Side-chain chemistry at the interface of a minibinder and Immunity protein 8

A tyrosine near the C-terminus of the target, Immunity protein 8 from Pseudomonadota, stood out in the binding site: with a nearby phenylalanine, it formed an aromatic patch on a surface rich in aspartate and glutamate. Facing it was a helical minibinder of 78 residues. All structures and effects on binding described here were computed, so they are plausible estimates and not measurements.

Target sequence: MYAVVKAISNDEFDPKTFAPENPSCFYLTLRIRIGLSETSGADDFEVCVCTPQWLEQTTFEPRWGRHLLIVREFSWSSIEQRIRDYVAECDGNDWQAIANKLSKVFAWEFEDYQP

Starting binder: SRLYRKLSPAERRVYDRLVEYFEENEPDFVSFDDFDRVFRAFFAVVVGEVGSEELSHRELFRVTRRIVYSLLERRALR

Predicted complex (target, then binder):
């Protein structure tokens, strides 16, 4: 089974209109809807895209580096392509197996869900 | 536009309660590094105080996560 990106969005603005004043110093959160190619469903995954310069200017205490995509400068097409390429690498026998692989990089919405 | 406009009436009730809770506890919820702790606290409020015949436990979990993410993002931009 194979995962595909079904949408990349942000709830507060359209990320395709994002234009940081300094392309080498920015922070951009993305919500990524990912599901099986054969189904219409998708789960939510999140990633924070940022630059080394932004991290240097904003990190004053130790922090965990979970679910970051670190880039030298802003390029929407490069960010989108890197996300799609990684999602395409995540295969498995079922959705749970695929979602577990995705969770190593993205924050999966149901990682800690207990019904 | 903003997340609130995308939410159903039932989801907006969750949103409104969580904004109130966030404002009451603002010093404790200052970065994405604390997301898991923040989310767990917020979800406990939702389950205990909001709960709904209109939204399943799984739907409450999903919408709470989405709201917390939005609130922390707005804080990070300030």
């Amino acid at each position: 089974m194979y995962a595909v990106v079904k949408a990349i969005s942000n709830d507060e603005f359209d990320p395709k209109t994002f234009a940081p004043e300094n392309p080498s110093c920015f922070y951009l959160t993305l919500r990524i809807r990912i599901g099986l190619s054969e189904t219409s469903g998708a789960d939510d995954f999140e990633v924070c895209v940022c630059t080394p310069q932004w991290l240097e200017q904003t990190t004053f205490e130790p922090r965990w580096g979970r679910h970051l995509l670190i880039v030298r400068e802003f390029s929407w097409s490069s960010i989108e392509q890197r996300i799609r390429d990684y999602v395409a690498e995540c295969d498995g026998n079922d959705w749970q197996a695929i979602a577990n692989k995705l969770s190593k990089v993205f924050a999966w919405e149901f990682e800690d869900y207990q019904p | 536009s903003r997340l609130y406009r995308k939410l159903s009436p039932a989801e907006r009730r969750v949103y409104d309660r969580l904004v109130e809770y966030f404002e009451e506890n603002e010093p404790d919820f200052v970065s994405f590094d604390d997301f898991d702790r923040v989310f767990r606290a917020f979800f406990a409020v939702v389950v205990g105080e909001v709960g709904s015949e209109e939204l399943s436990h799984r739907e409450l979990f999903r919408v709470t996560r989405r709201i917390v993410y939005s609130l922390l993002e707005r804080r990070a931009l300030r």

In the starting model, the binder's helix 4 laid H57, R58 and F61 against that tyrosine, target Y113. Further along the helix, R62, R65 and R66 paired with target carboxylates, while L3 and K6 in helix 1 met target D11. Each mutant was made from and compared with the reference, meaning the best design up to that point.

The F29Y/F43K variant was predicted to engage the target less strongly than the reference did. Neither binder position, 29 in a loop or 43 in helix 3, held a steady target contact before or after. Elsewhere, binder L3 and K6 lost their polar links to target D11, and H57 its hydrogen bond to target Y113. The effect was presumably indirect, perhaps through the binder's own packing.

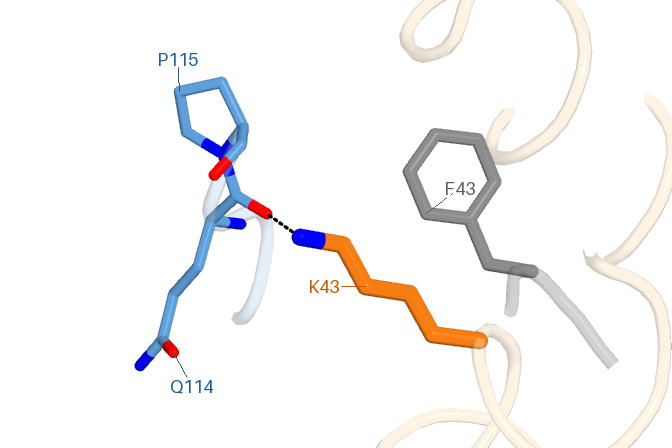
Binder F43K with target Q114 and P115, showing the old side chain in gray, the new one in orange and target residues in blue. Throughout, dashed lines are the polar contacts of just the one model drawn; the text follows the consensus of the predictions, so the two can differ.

Against the reference, R65M was predicted to leave a far poorer binder. In helix 4, R65 had formed a salt bridge with target E46, hydrogen-bonded to the backbone of target A107 and rested against target E109. Methionine is long but cannot replace those polar interactions, which may be why the mutant could not be placed reliably.

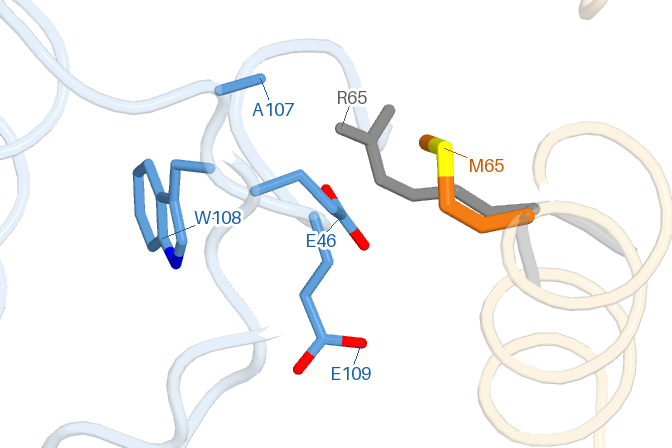
Binder R65M, overlaid on the earlier pose, with target E46, A107, W108 and E109.

For modelled binding, K6H/F61L was highly detrimental. Binder K6 had paired with target D11, and F61 had lain against target F110 and Y113. Histidine is shorter than lysine and mostly uncharged, and leucine lacks a ring, so either substitution could explain why no dependable complex emerged.

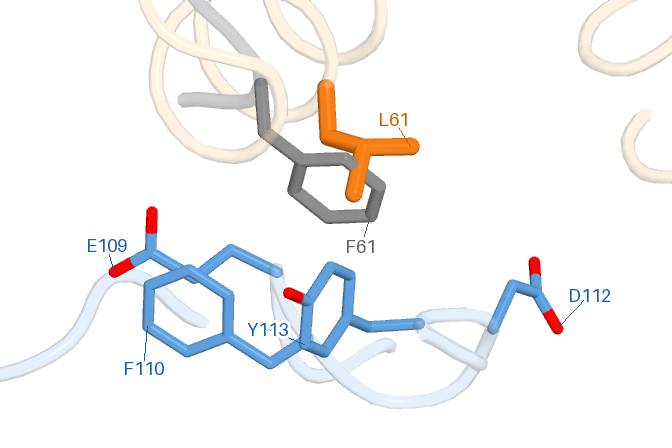
Binder F61L with target E109, F110, D112 and Y113.

Computationally, the binder carrying S1K/R66D bound very unfavorably compared with the reference. Its terminal S1 had only grazed target E12, whereas R66 had formed a salt bridge with target D11, despite the positive target R31 nearby. The mutant's position was uncertain. Repulsion between the new aspartate and target D11 was a plausible cause, though the substitutions were not separated.

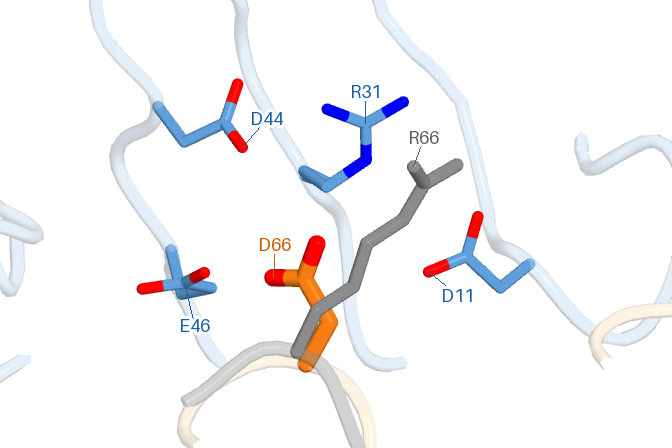
Binder R66D, overlaid on the earlier pose, with target D11, R31, D44 and E46.

The H57F/R58F variant was predicted to engage the target far less strongly than the reference, with no settled binding mode. Binder H57 and R58 had both hydrogen-bonded to target Y113 and lain against it, with H57 also touching target P115 and R58 target F110. Adding rings beside an aromatic patch was apparently no substitute for that fit.

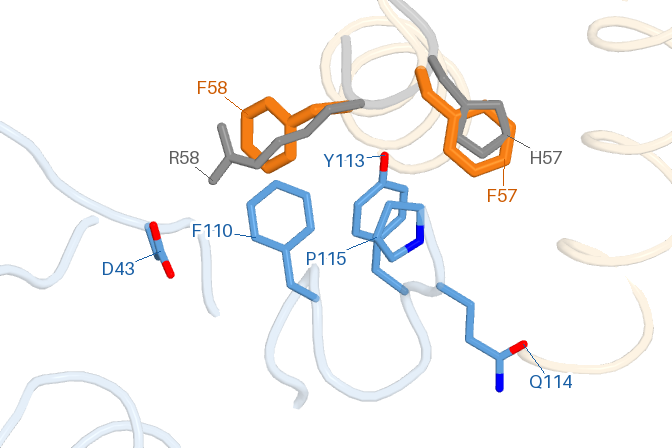
Binder H57F/R58F, overlaid on the earlier pose, with target F110, Y113 and P115.

Against the reference, L72R was predicted to make a far better binder, and this mutant became the new reference. In helix 4, L72 had made no lasting target contact, and R72 merely brushed target T29. Binder E73 gained contact with target E12, while F32 left target Y27 and R65 lost its salt bridge to target E46. These contacts did not explain the gain, although extra positive charge near an acidic surface might.

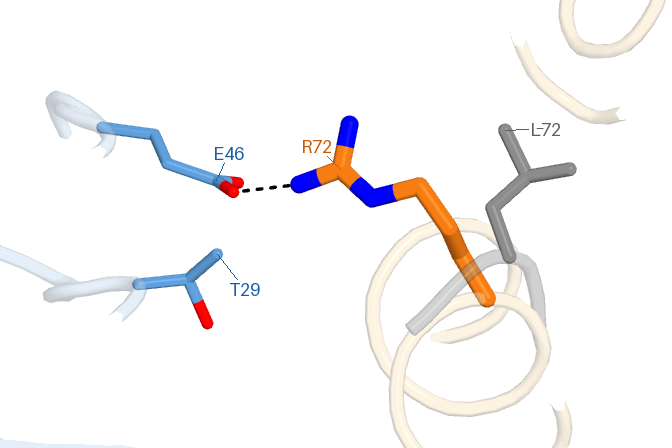
Binder L72R with target T29 and E46.

For predicted binding, H57D/Y69R was detrimental. In helix 4, Y69 had leaned on target E46, and R69 added a salt bridge to it and contact with target T29. However, D57 scarcely reached target Y113, giving up the histidine's hydrogen bond and its packing with target P115. Binder R66 and E73 also lost packing against target D11 and E12, respectively. The losses seemed to outweigh the new ion pair.

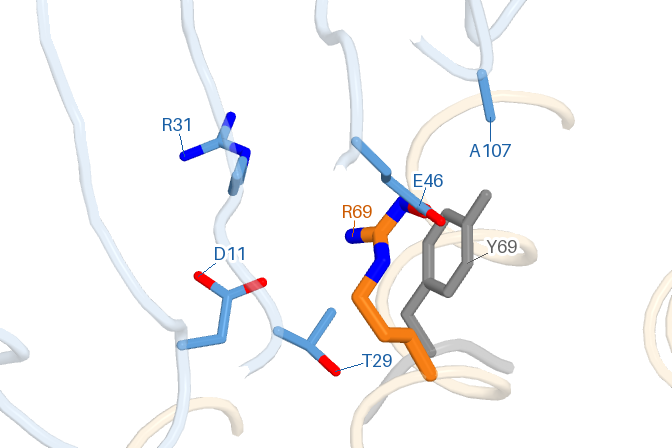
Binder Y69R with target D11, T29, R31 and E46.

Computationally, the binder carrying Y69R alone bound comparably to the reference, which was retained. Packing against target E46 gave way to a salt bridge with it, apparently an even trade. This pointed to H57D as the likely liability in the preceding pair.

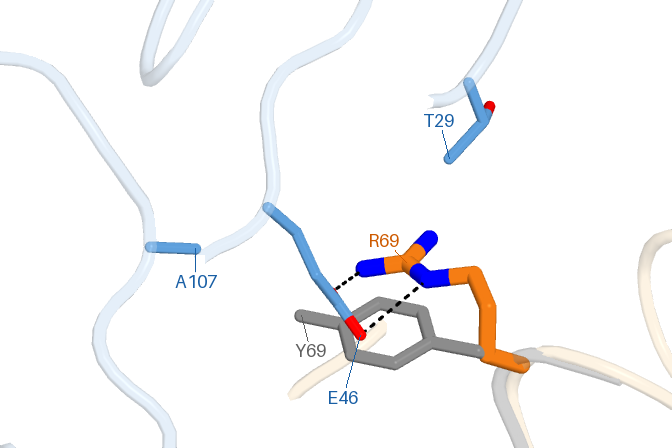
Binder Y69R with target T29, E46 and A107.

The F32P/Y69R variant was predicted to engage the target more strongly than the reference did, and both substitutions were carried forward alongside L72R. In helix 3, F32 no longer had a steady partner, and P32 only skimmed target W64, but the neighboring binder D33 gained a salt bridge with the target's R66. Binder R69 lay against target E46 as tyrosine had, and L3 lost its backbone hydrogen bond to target D11. Since Y69R alone had been neutral, proline probably made the difference, by itself or with the arginine, perhaps by repositioning D33.

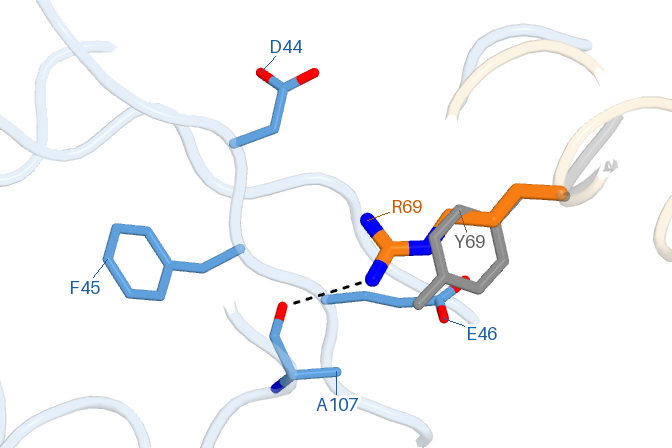
Binder Y69R with target D44, F45, E46 and A107.

Against this new reference, R2M was predicted to leave binding essentially unchanged, and it was not kept. Both side chains in helix 1 rested on target E12 and F13, and binder L3 regained its backbone hydrogen bond to target D11. Position 2 seemed to supply contact surface that needed no charge.

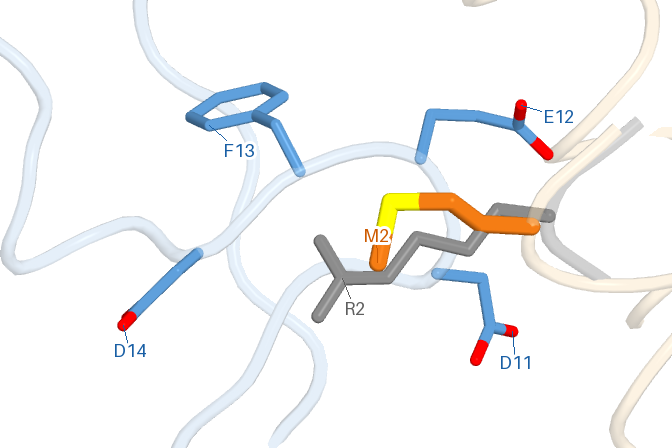
Binder R2M with target D11, E12, F13 and D14.

For modelled binding, F61M/V63L was strongly detrimental. Binder M61 kept contact with target Y113 but lost target F110, while position 63, also in helix 4, had no steady partner in either form. Binder H57 and R58 lost their hydrogen bonds to target Y113, and H57 left target P115, although S70 gained packing with target E12. The phenylalanine ring may have braced this whole patch, but a contribution from V63L could not be excluded.

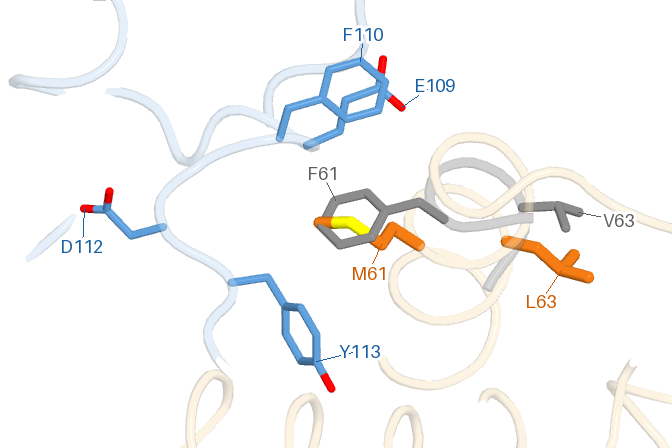
Binder F61M/V63L with target E109, F110, D112 and Y113.

Computationally, the binder carrying R62K/E73L bound much less favorably than the reference and found no convincing placement. Binder R62 had bridged target D43 and E109, hydrogen-bonded to the backbone of target A42 and touched target F110. Binder E73 had met target E12 and hydrogen-bonded to target T29. Lysine keeps the charge but lacks arginine's spread of hydrogen-bond donors, and leucine is nonpolar, so either could have been responsible.

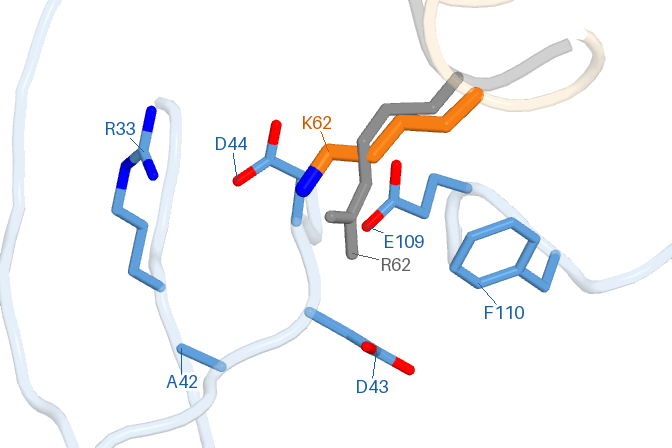
Binder R62K with target A42, D43, E109 and F110.

The E73Q variant was predicted to engage the target about as strongly as the reference did, and was not adopted. Glutamine preserved the contacts with target E12 and T29, adding a hydrogen bond to target N10 and packing with target F13. Binder R65 also gained a hydrogen bond to the backbone of target E109. The charge at 73 thus appeared dispensable, and additional contacts did not guarantee improvement.

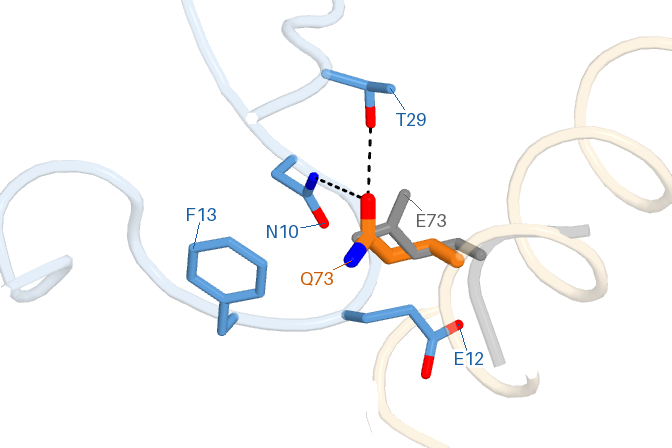
Binder E73Q with target N10, E12, F13 and T29.

Against the reference, R66Y was predicted to give a much poorer binder, whose orientation remained unresolved. Binder R66 had both packed against target D11 and paired with its charge. Tyrosine would relieve any repulsion from target R31, but the lost salt bridge or the bulky ring presumably mattered more, consistent with the earlier mutant containing R66D.

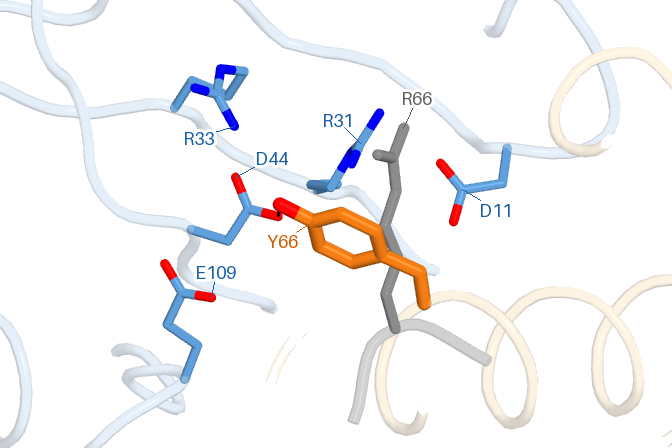
Binder R66Y with target D11, R31, R33 and D44.

For predicted binding, S1N/K6T was severely detrimental, and no trustworthy complex was obtained. Binder S1 had hardly touched target E12, whereas K6 had held a salt bridge to target D11. A short, neutral threonine could not reproduce that pairing, making it the likelier cause, though this mutant could not establish it.

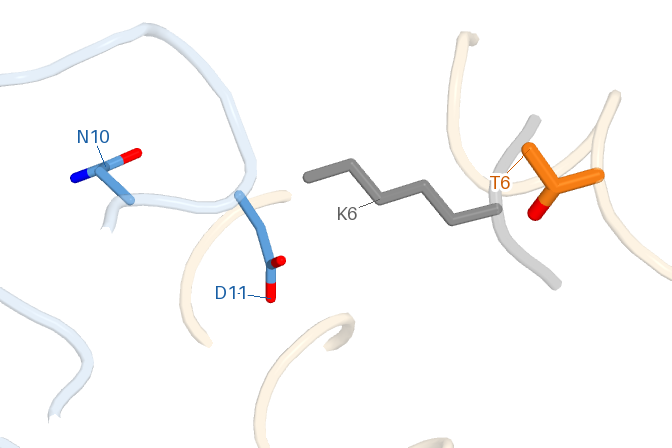
Binder K6T, overlaid on the earlier pose, with target N10 and D11.

Computationally, the binder carrying R58W bound far less favorably than the reference. Binder R58 had fitted against target F110 and Y113, with a backbone hydrogen bond to the latter. A large, rigid indole may not have suited that space, but the mutant's placement was too uncertain to tell.

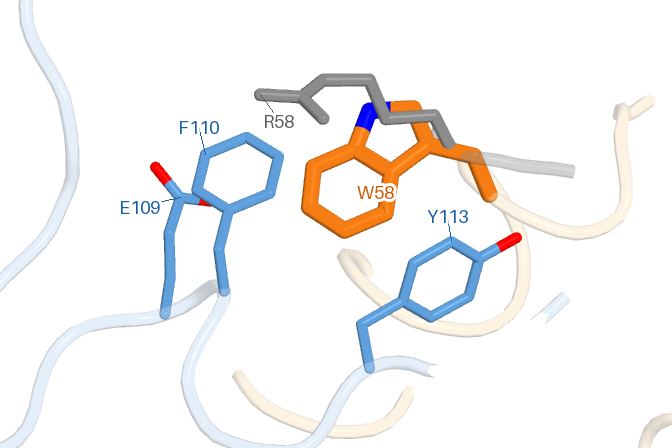
Binder R58W with target E109, F110 and Y113.

The R58F variant was predicted to engage the target much less strongly than the reference did. Phenylalanine retained both the packing with target F110 and Y113 and the backbone hydrogen bond. Elsewhere, binder R62 lost its hydrogen bond to target A42 and its packing with target E109, binder D33 traded its salt bridge with target R66 for contact with target R63, and binder S70 gained packing with target E12. Both aromatic replacements at 58 suggested that arginine's charge or flexibility mattered beyond its immediate contacts.

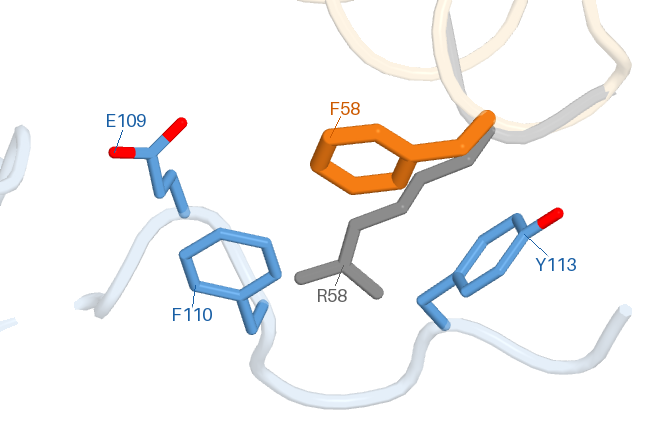
Binder R58F, with the old binder overlaid on the new pose, beside target E109, F110 and Y113.

Against the reference, K6N was predicted to leave a far weaker binder, with no well-defined position on the target. Asparagine is polar but lacks the reach and charge with which lysine had met target D11. This single substitution supported the inference that losing that salt bridge had also hurt the pairs containing K6H and K6T.

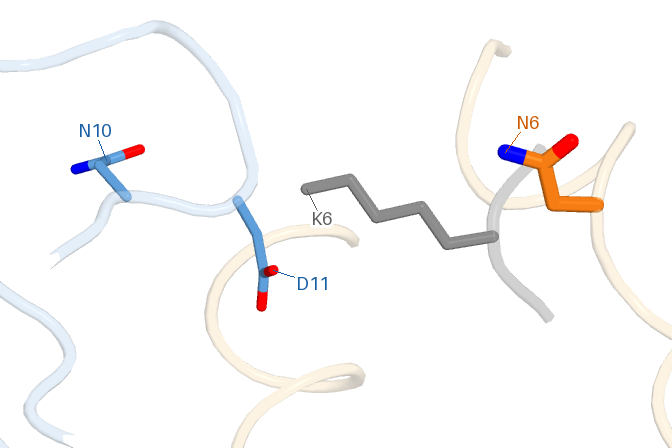
Binder K6N, overlaid on the earlier pose, with target N10 and D11.

For modelled binding, S1Y was roughly neutral, and the reference stood. Serine and tyrosine alike made only glancing contact with target E12, so the binder's N-terminus probably had room for a ring but little use for one.

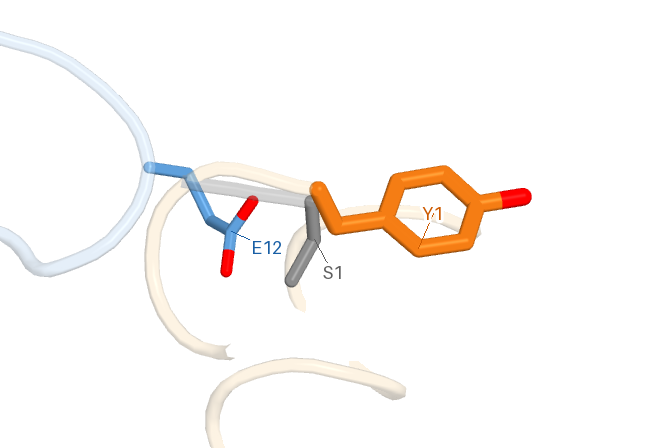
Binder S1Y with target E12.

The best design overall was therefore F32P/Y69R/L72R, predicted to bind far better than the start. In its confidently modelled interface, binder R72 formed a salt bridge with target E46, and binder D33 and D36 both paired with target R66.

Final binder: SRLYRKLSPAERRVYDRLVEYFEENEPDFVSPDDFDRVFRAFFAVVVGEVGSEELSHRELFRVTRRIVRSLRERRALR

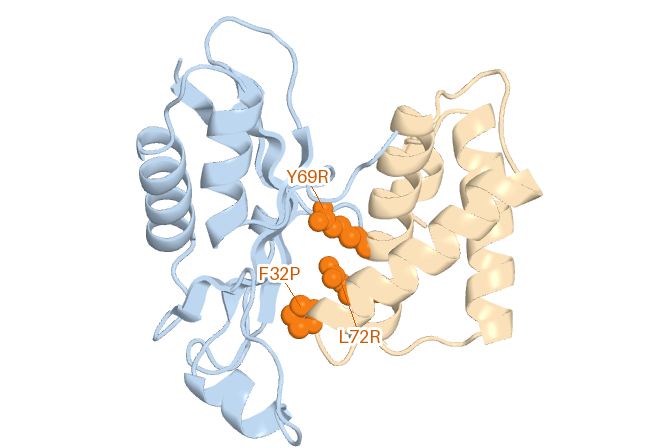
The whole final complex, with the target in pale blue, the binder in pale orange and the side chains that differ from the start as orange spheres.

Taken together, the predictions favored a binder that met this acidic target with long, positive side chains: K6 and R66 at target D11, R62 between target D43 and E109, R65 beside target E109, and R72 near target E46. At the aromatic patch of target F110 and Y113, they favored the binder's original H57, R58 and F61, which combined packing with hydrogen bonds, although H57, F61 and R62 were changed only in double mutants. In helix 3, they favored proline at 32, tested only alongside R69, with aspartates facing the target's R66.

The predictions tolerated tyrosine at binder position 1, methionine at 2, tyrosine or arginine at 69, and glutamine at 73. They argued against removing the positive charge at 6, 65 or 66 and against placing an aromatic ring at 58. Less directly, they also discouraged aspartate at 57, aliphatic replacements at 61, and the pairs R62K/E73L and F29Y/F43K, the latter a reminder that positions without steady target contacts could still affect predicted binding.